Interviewer: The target is an archaeal peptidase S26 domain-containing protein, possibly just one domain of it, and the binder is a nanobody.

Target sequence: MSLGFVLVEYMSTIPIRINGDSMWPTFRDGDIIECQTYVGQIVNIGDIIVFPRPNLSNSILVKRVISINNDQCIVEGDNPDPNASTDSHNFGPINISSIIAIRHTDNPV

Starting nanobody: QLQLVESGGGLVQAGGSMRLSCAASRNFDPDYVGWHRQAPGKQRELVAKILQEIIFYADSVKGRFTISRDNTKNTVYLQMNSLKVEDTAVYYCAAISFEESYIYWGQGTQVTVSS

Predicted starting complex, target first:
């Protein structure tokens, strides 16, 4: 059975550098986290996603998926300080098609 | 400062073909290169990307569009075949350095597909 070759290519991981404190205390500034390349996997609430900030911003953001509605999701930083995170409170929902990388949560609620 | 410059856009009839190019202003080895597009009144959407040699296409373009990269020229291409009116949009190239946590965007090139 040769299914393993296809799965290995789709399961490529990339290192993502955390910049800033928006995901504190889960991640800290300078942390390197491993994420999967996003190639259309199912996105779950609680997953961490890497995506371009909406509009023509040059920022890459790392945020947690809080809710999903059709092909859009609401994301937030983990930091309880509302001023520590630029997220869906600032730019609204994002399209799932804009996700670059994803990290699935280990602990379903 | 790195700049990305798109070229190759314009007017084309439905069913036609067009090739977009995106050249970097200096030698540059990004982790991610991709094409995004924005139609009037819609949000920007991913069209195609190369992430660490993994190629991905949006369902709406799969089989019609081909992304490729020539590292010796620091250039990314989007070959668009069998164009449809719904492909009309401004096309932006993007490149990401994960080390810098930074995404570079081009200024965009208009593609108009007429019926």
């Amino acid at each position: 059975m040769s299914l393993g070759f296809v799965l290995v290519e789709y399961m490529s991981t990339i290192p993502i550098r955390i910049n800033g404190d928006s995901m504190w205390p889960t991640f800290r500034d300078g942390d390197i986290i491993e994420c999967q390349t996003y190639v259309g996997q199912i996105v779950n609430i609680g997953d961490i996603i890497v995506f371009p900030r909406p509009n023509l911003s040059n920022s890459i953001l790392v945020k947690r998926v809080i809710s999903i509605n059709n092909d859009q999701c609401i994301v937030e930083g983990d930091n309880p300080d509302p001023n520590a995170s630029t997220d869906s409170h600032n730019f609204g929902p994002i399209n799932i098609s804009s996700i670059i990388a994803i990290r699935h949560t280990d602990n379903p609620v | 400062q790195l700049q990305l410059v798109e070229s190759g856009g314009g007017l084309v009839q439905a069913g036609g073909s067009m090739r977009l190019s995106c050249a970097a202003s200096r030698n540059f080895d990004p982790d991610y290169v991709g094409w995004h597009r924005q139609a009037p009144g819609k949000q920007r959407e991913l069209v195609a990307k190369i992430l660490q040699e993994i190629i991905f296409y949006a369902d709406s373009v799969k089989g019609r569009f081909t992304i490729s990269r020539d590292n010796t020229k620091n250039t990314v291409y989007l070959q668009m075949n069998s164009l449809k009116v719904e492909d009309t949009a401004v096309y932006y190239c993007a490149a990401i350095s994960f080390e810098e946590s930074y995404i570079y965007w081009g200024q965009g090139t208009q593609v108009t597909v007429s019926s």

Where is the site?

Designer: It lies mostly on strands and loops, where greasy side chains mix with polar groups. Structures and outcomes alike are computed, from comparisons of predicted complexes, rather than measured. Numbering runs sequentially along each chain, without an antibody scheme, and each variant is made from and judged against the incumbent, the best design so far.

Interviewer: How do the binder mutations S97→D and I103→R affect recognition of the target?

Designer: Predicted recognition suffers. Binder S97 has no steady contact, but I103 rests against target P52, N58 and I60, pairing backbones with N58. The variant cannot be placed reliably. Arginine may suit that largely nonpolar spot poorly, though the mutations are not separated.

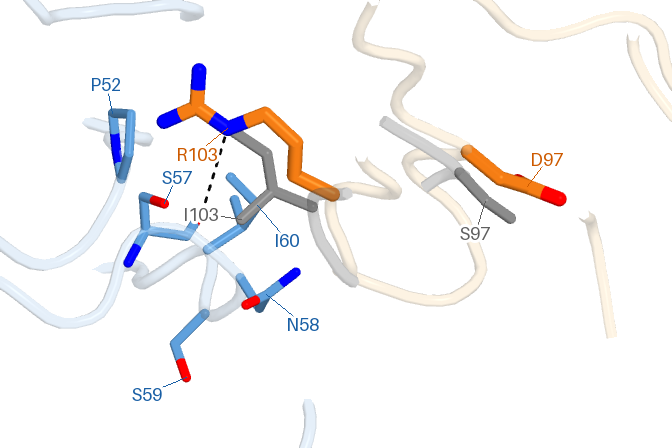
I103→R and S97→D with target P52, N58 and I60, showing old side chains in gray, new in orange and target residues in blue. Here and below, any dashes link polar atoms that lie close in one sampled model; the discussion ignores those that don't recur across predictions.

Interviewer: Is F56→D with S101→N deleterious?

Designer: No, the pair is predicted to be neutral, so the incumbent stays. Aspartate touches target V39 as phenylalanine does. Binder N101 hydrogen-bonds to the backbone of target R17, which serine only grazes, while binder R44 leaves target L56.

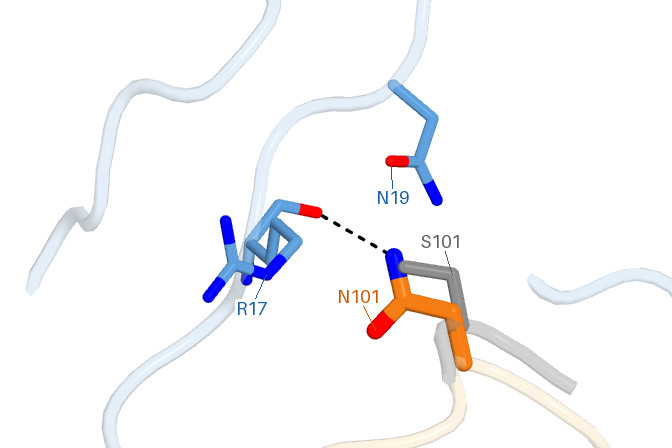
S101→N with target R17 and N19.

Interviewer: Does L51→D disrupt association?

Designer: No, modelled association is strongly promoted, and D51 is carried forward. In CDR2, leucine lies against target T37 and I100, whereas aspartate hydrogen-bonds to T37. The framework also engages: binder Q43 bonds to target N95, and binder L46 pairs backbones with target S97, although binder K49 loses its bond to target I99. A small polar partner for threonine may let the whole nanobody seat better.

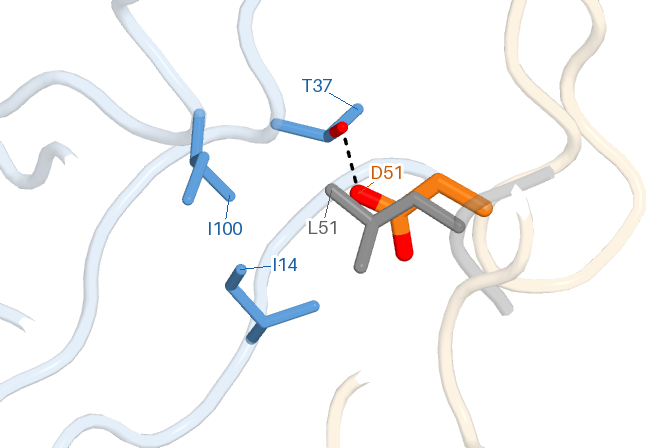
L51→D with target I14, T37 and I100.

Interviewer: What is the impact of Y32→V on binding strength?

Designer: Predicted strength decreases sharply. The CDR1 tyrosine leans on target I100, and with valine no dependable arrangement emerges. Valine is probably too short to replace the ring.

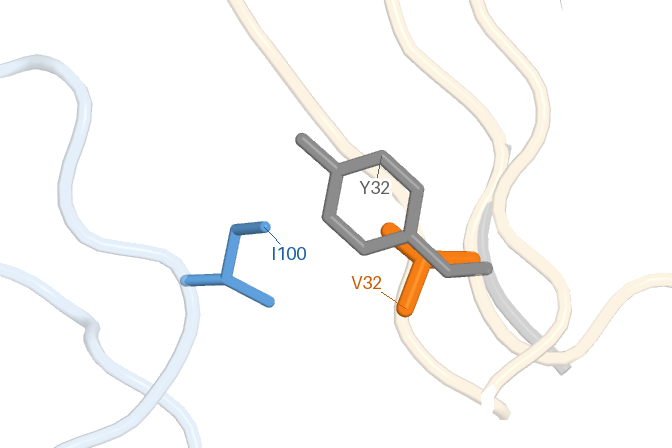
Y32→V with target I100.

Interviewer: Do K49→I and S101→Y tend to improve or spoil binding?

Designer: They are expected to spoil it badly. Binder K49 hydrogen-bonds to target T37 and the backbone of target Y38 and I100, while binder S101 bonds to target N19. The variant's placement is uncertain. Isoleucine cannot supply lysine's bonds, and tyrosine may be too bulky.

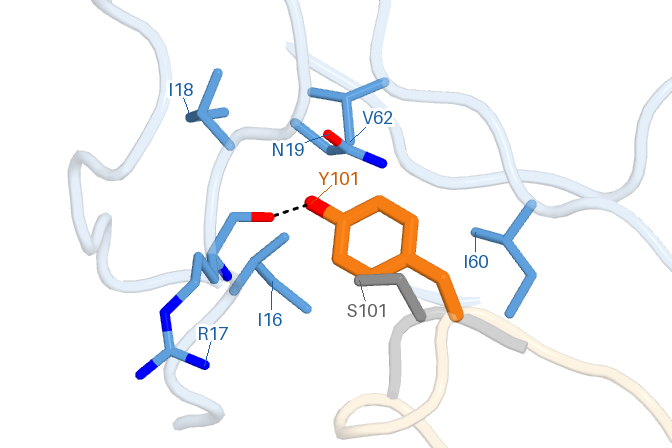
S101→Y with target I16, R17 and N19.

Interviewer: What do I54→L and F98→W do to recognition?

Designer: Predicted recognition improves, and both are kept. Leucine settles against target S12, which isoleucine only brushes. In CDR3, tryptophan meets target I14, I16 and I100 just as phenylalanine does, perhaps covering that greasy patch more fully. Binder Y92 gains target L56, while binder I96 loses target I100 and binder S101 loses its bond to target N19.

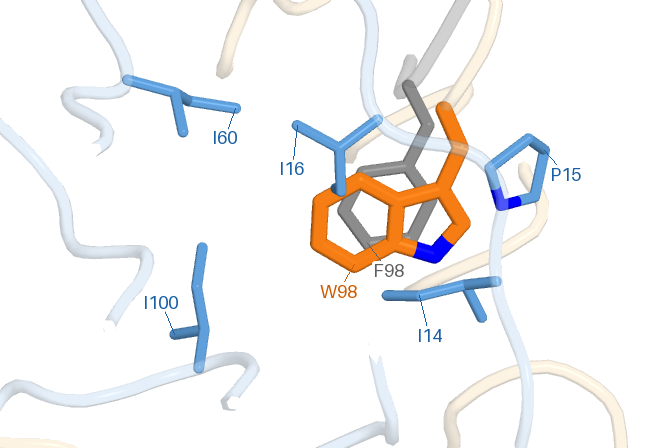
F98→W with target I14, I16 and I100.

Interviewer: Is the reversal W98→F deleterious on its own?

Designer: Yes, severely so in the prediction. Phenylalanine reaches the same three isoleucines, but binder Q43 loses its bond to target N95, and binder L54 and Y92 leave target S12 and L56. Binder I96 regains target I100. This suggests tryptophan drives the preceding gain.

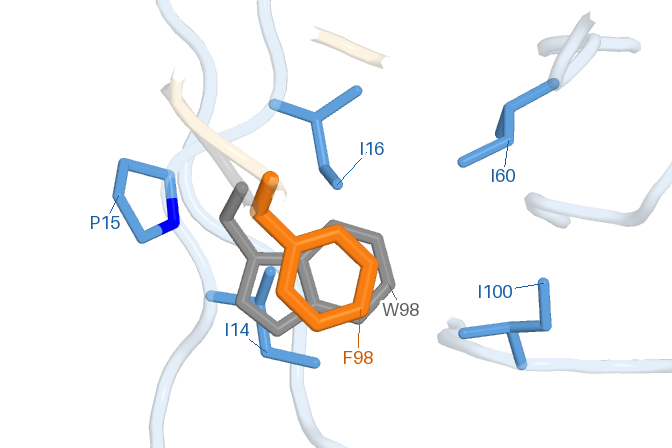
W98→F with target I14, I16 and I100.

Interviewer: Does Y102→W disrupt association?

Designer: No, computed association is essentially unaffected, and tyrosine stays. Either ring lies against target N58, so extra size seems to add little. Binder R44 and Y92 both leave target L56, suggesting those contacts matter little.

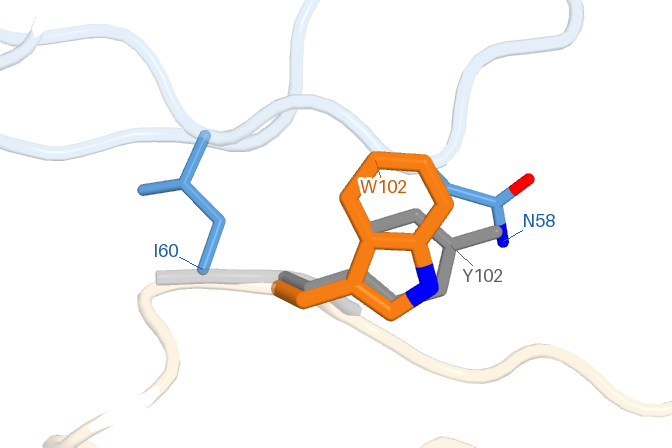
Y102→W with target N58 and I60.

Interviewer: How does D51→Y change binding strength?

Designer: Predicted strength falls steeply. Aspartate both touches and hydrogen-bonds to target T37, while tyrosine yields no trustworthy complex. Its ring probably cannot fit where the short carboxylate does.

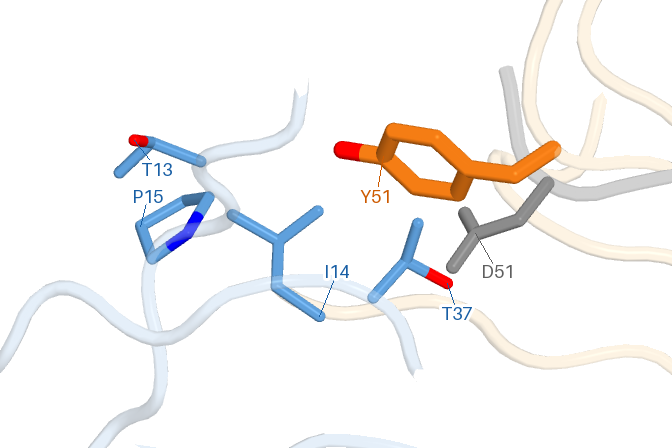
D51→Y, laid onto the earlier design's pose, with target I14, P15 and T37.

Interviewer: Does combining D51→Y with W98→F improve or spoil binding?

Designer: It greatly spoils modelled binding. The aspartate bonded to target T37 and the tryptophan on the isoleucine patch both go, leaving no reliable fit. Each mutation is harmful alone, and neither rescues the other.

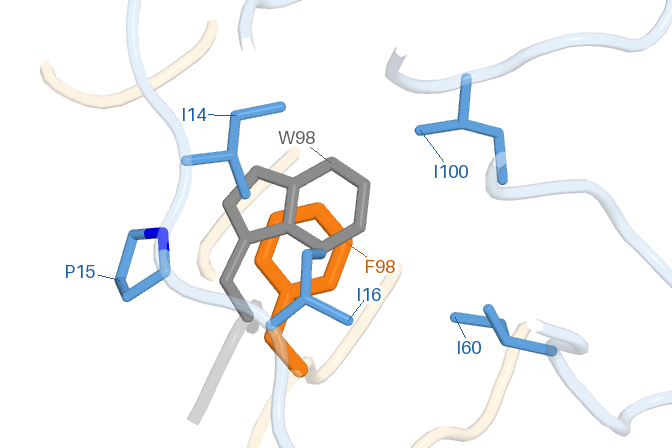
W98→F with target I14, I16 and I100.

Interviewer: How does recognition respond to L54→V and I96→V?

Designer: Predicted recognition improves, and this variant becomes the incumbent. Binder position 54 switches from target S12 to T37, position 96 keeps target I60, and binder Y92 leaves target L56. Smaller nonpolar side chains may allow a closer fit, but neither mutation can take the credit alone.

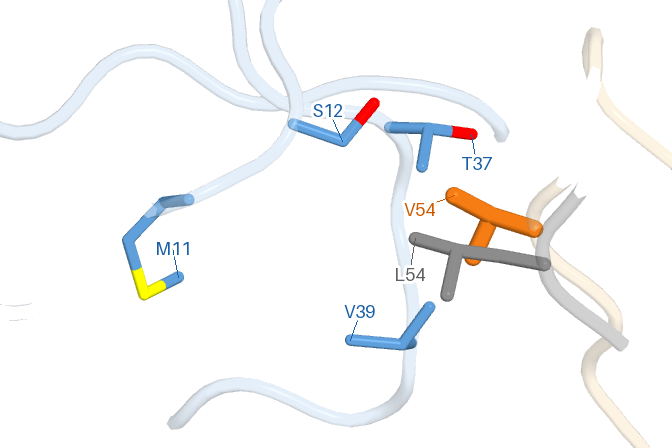
L54→V with target S12, T37 and V39.

Interviewer: Is Y32→N deleterious?

Designer: Yes, it is predicted to be highly deleterious. Tyrosine's contact with target I100 disappears, asparagine finds no steady partner, and binder V54 and V96 lose target T37 and I60. As with valine here, a smaller side chain seems unable to support the interface.

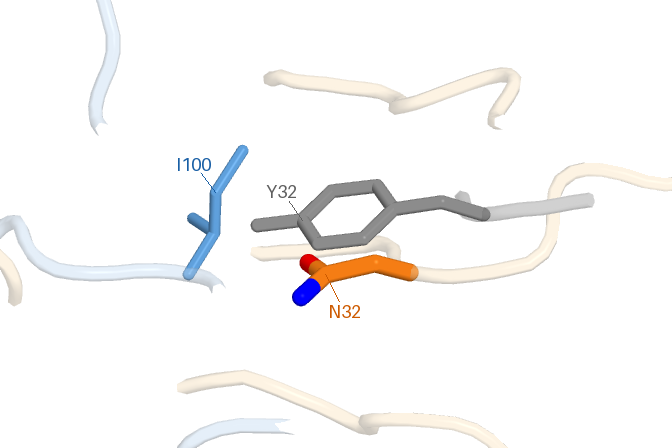
Y32→N with target I100.

Interviewer: Does S101→F disrupt association?

Designer: Yes, modelled association is disrupted. In this incumbent, serine hydrogen-bonds to the backbone of target R17. Phenylalanine trades that for contact with target I16, and binder Y92 regains target L56. The polar bond appears more valuable, consistent with asparagine being tolerated earlier.

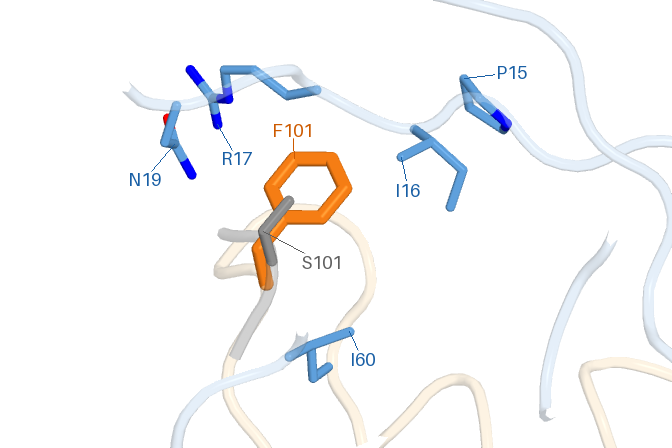
S101→F with target I16, R17 and N19.

Interviewer: What happens to binding strength with D51→Y and Y102→Q?

Designer: Computed strength drops greatly. Binder D51 and Y102 touch and hydrogen-bond to target T37 and N58 respectively, and the variant has no convincing placement. D51→Y is already damaging alone, so glutamine's effect remains unknown.

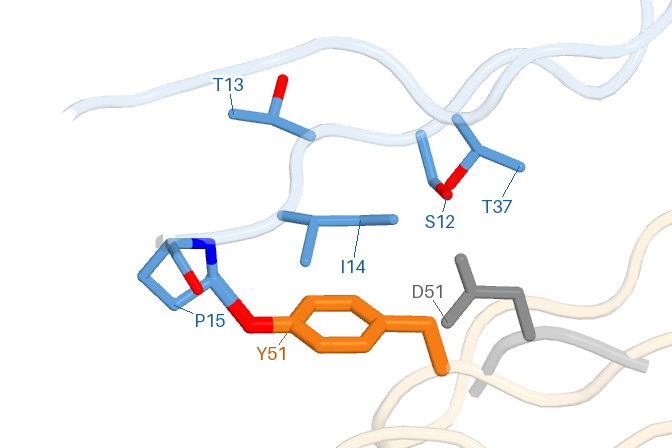
D51→Y with target S12, I14 and T37.

Interviewer: Would W98→F with I103→R improve or spoil binding?

Designer: It is predicted to spoil it severely. Binder W98 covers the isoleucine patch, and binder I103 sits against target P52, N58 and I60. With both replaced, the complex is poorly defined. The smaller ring could explain this, and introducing a charge may add to it.

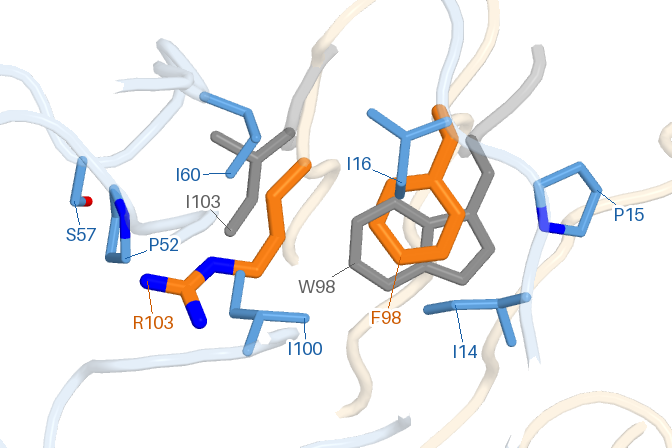
W98→F and I103→R with target I14, I16, P52, I60 and I100.

Interviewer: Can you explain the effect of Y102→W and I103→L on recognition?

Designer: Predicted recognition suffers greatly. Tryptophan still touches target N58 but lacks tyrosine's hydrogen bond, while leucine keeps all of isoleucine's contacts. The contacts hardly explain so large a loss. Y102→W is neutral in an earlier incumbent, which casts suspicion on leucine's different branching without proving it.

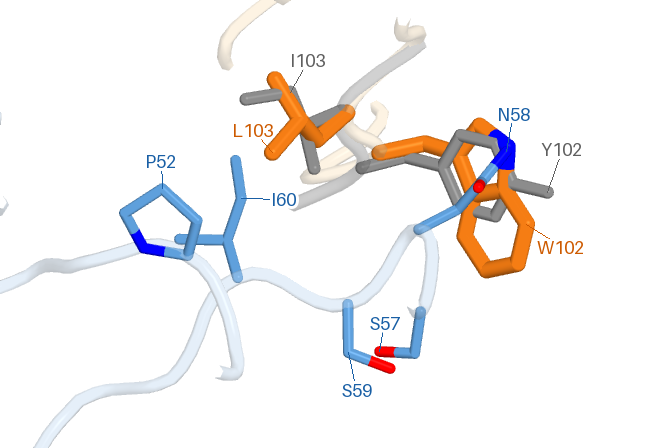
I103→L and Y102→W with target P52, N58 and I60.

Interviewer: Are Y32→F and I103→Y deleterious together?

Designer: Yes, the expected damage is large. Binder Y32 rests on target I100 and binder I103 beside target P52 and I60, but the variant finds no reliable position. The lost hydroxyl at 32 or the added bulk at 103 could be responsible.

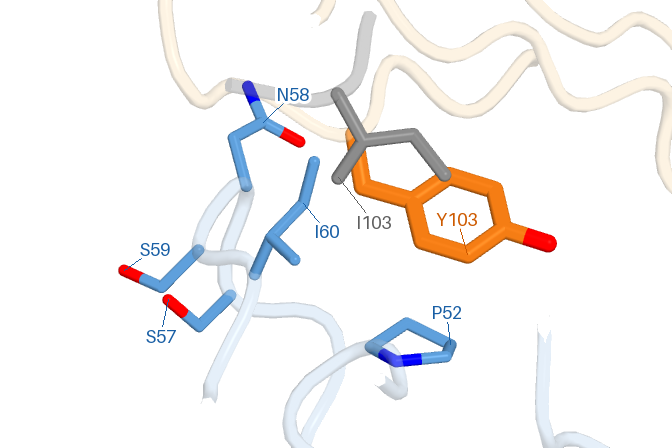
I103→Y with target P52, N58 and I60.

Interviewer: Does K49→W disrupt association?

Designer: Yes, predicted association is heavily disrupted. Lysine bonds to target T37 and the backbone of target Y38 and I100, and tryptophan gives no credible complex. A rigid ring probably cannot replace that flexible hydrogen-bond donor, which also fits the loss in the variant carrying K49→I.

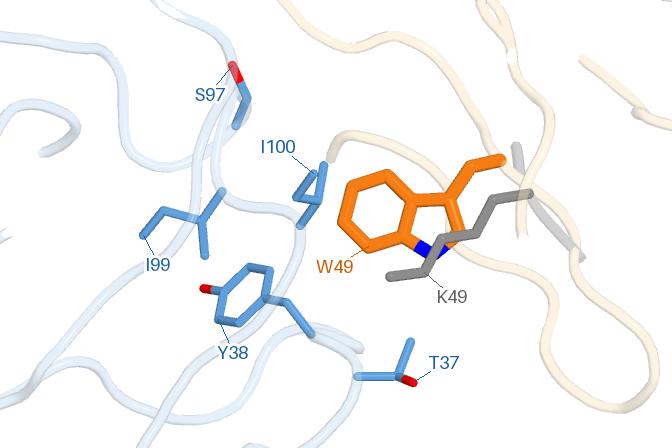
K49→W with target T37, Y38 and I100.

Interviewer: Which design is best overall?

Designer: The one carrying L51→D, I54→V, I96→V and F98→W. It is predicted to bind far better than the start, with a confidently modelled interface.

Its sequence: QLQLVESGGGLVQAGGSMRLSCAASRNFDPDYVGWHRQAPGKQRELVAKIDQEVIFYADSVKGRFTISRDNTKNTVYLQMNSLKVEDTAVYYCAAVSWEESYIYWGQGTQVTVSS

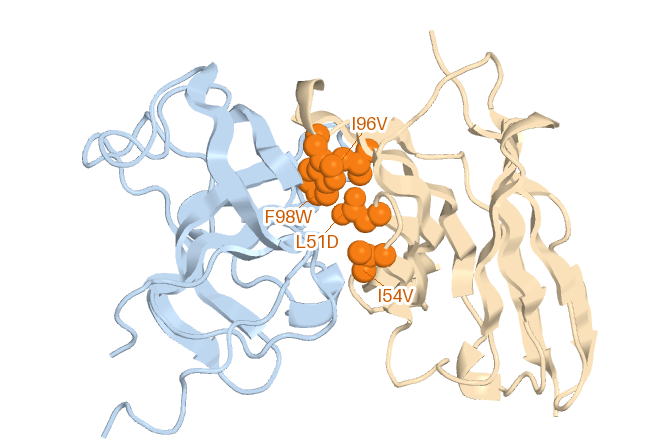
The whole final complex, with the target pale blue, the binder pale orange and side chains that differ from the start as orange spheres.

Interviewer: What does this target want from a binder?

Designer: The predictions favor nonpolar anchors alongside well-placed hydrogen bonds. Binder W98 covers target I14, I16 and I100, binder Y32 adds a ring against target I100, and binder I103 fits against target P52 and I60 while pairing backbones with target N58. Around target T37, they favor the binder's short acidic D51 and long donor K49, and beside target R17, a small polar residue at binder position 101. Framework Q43 and L46 add bonds to the target's backbone.

Valines at binder positions 54 and 96 are favored as a pair, while 56 and 102 show some tolerance. The predictions argue against shrinking the rings at 32 or 98 and against aromatics at 49, 51 or 101. Every variant replacing binder I103 also fares worse, although each carries a second mutation.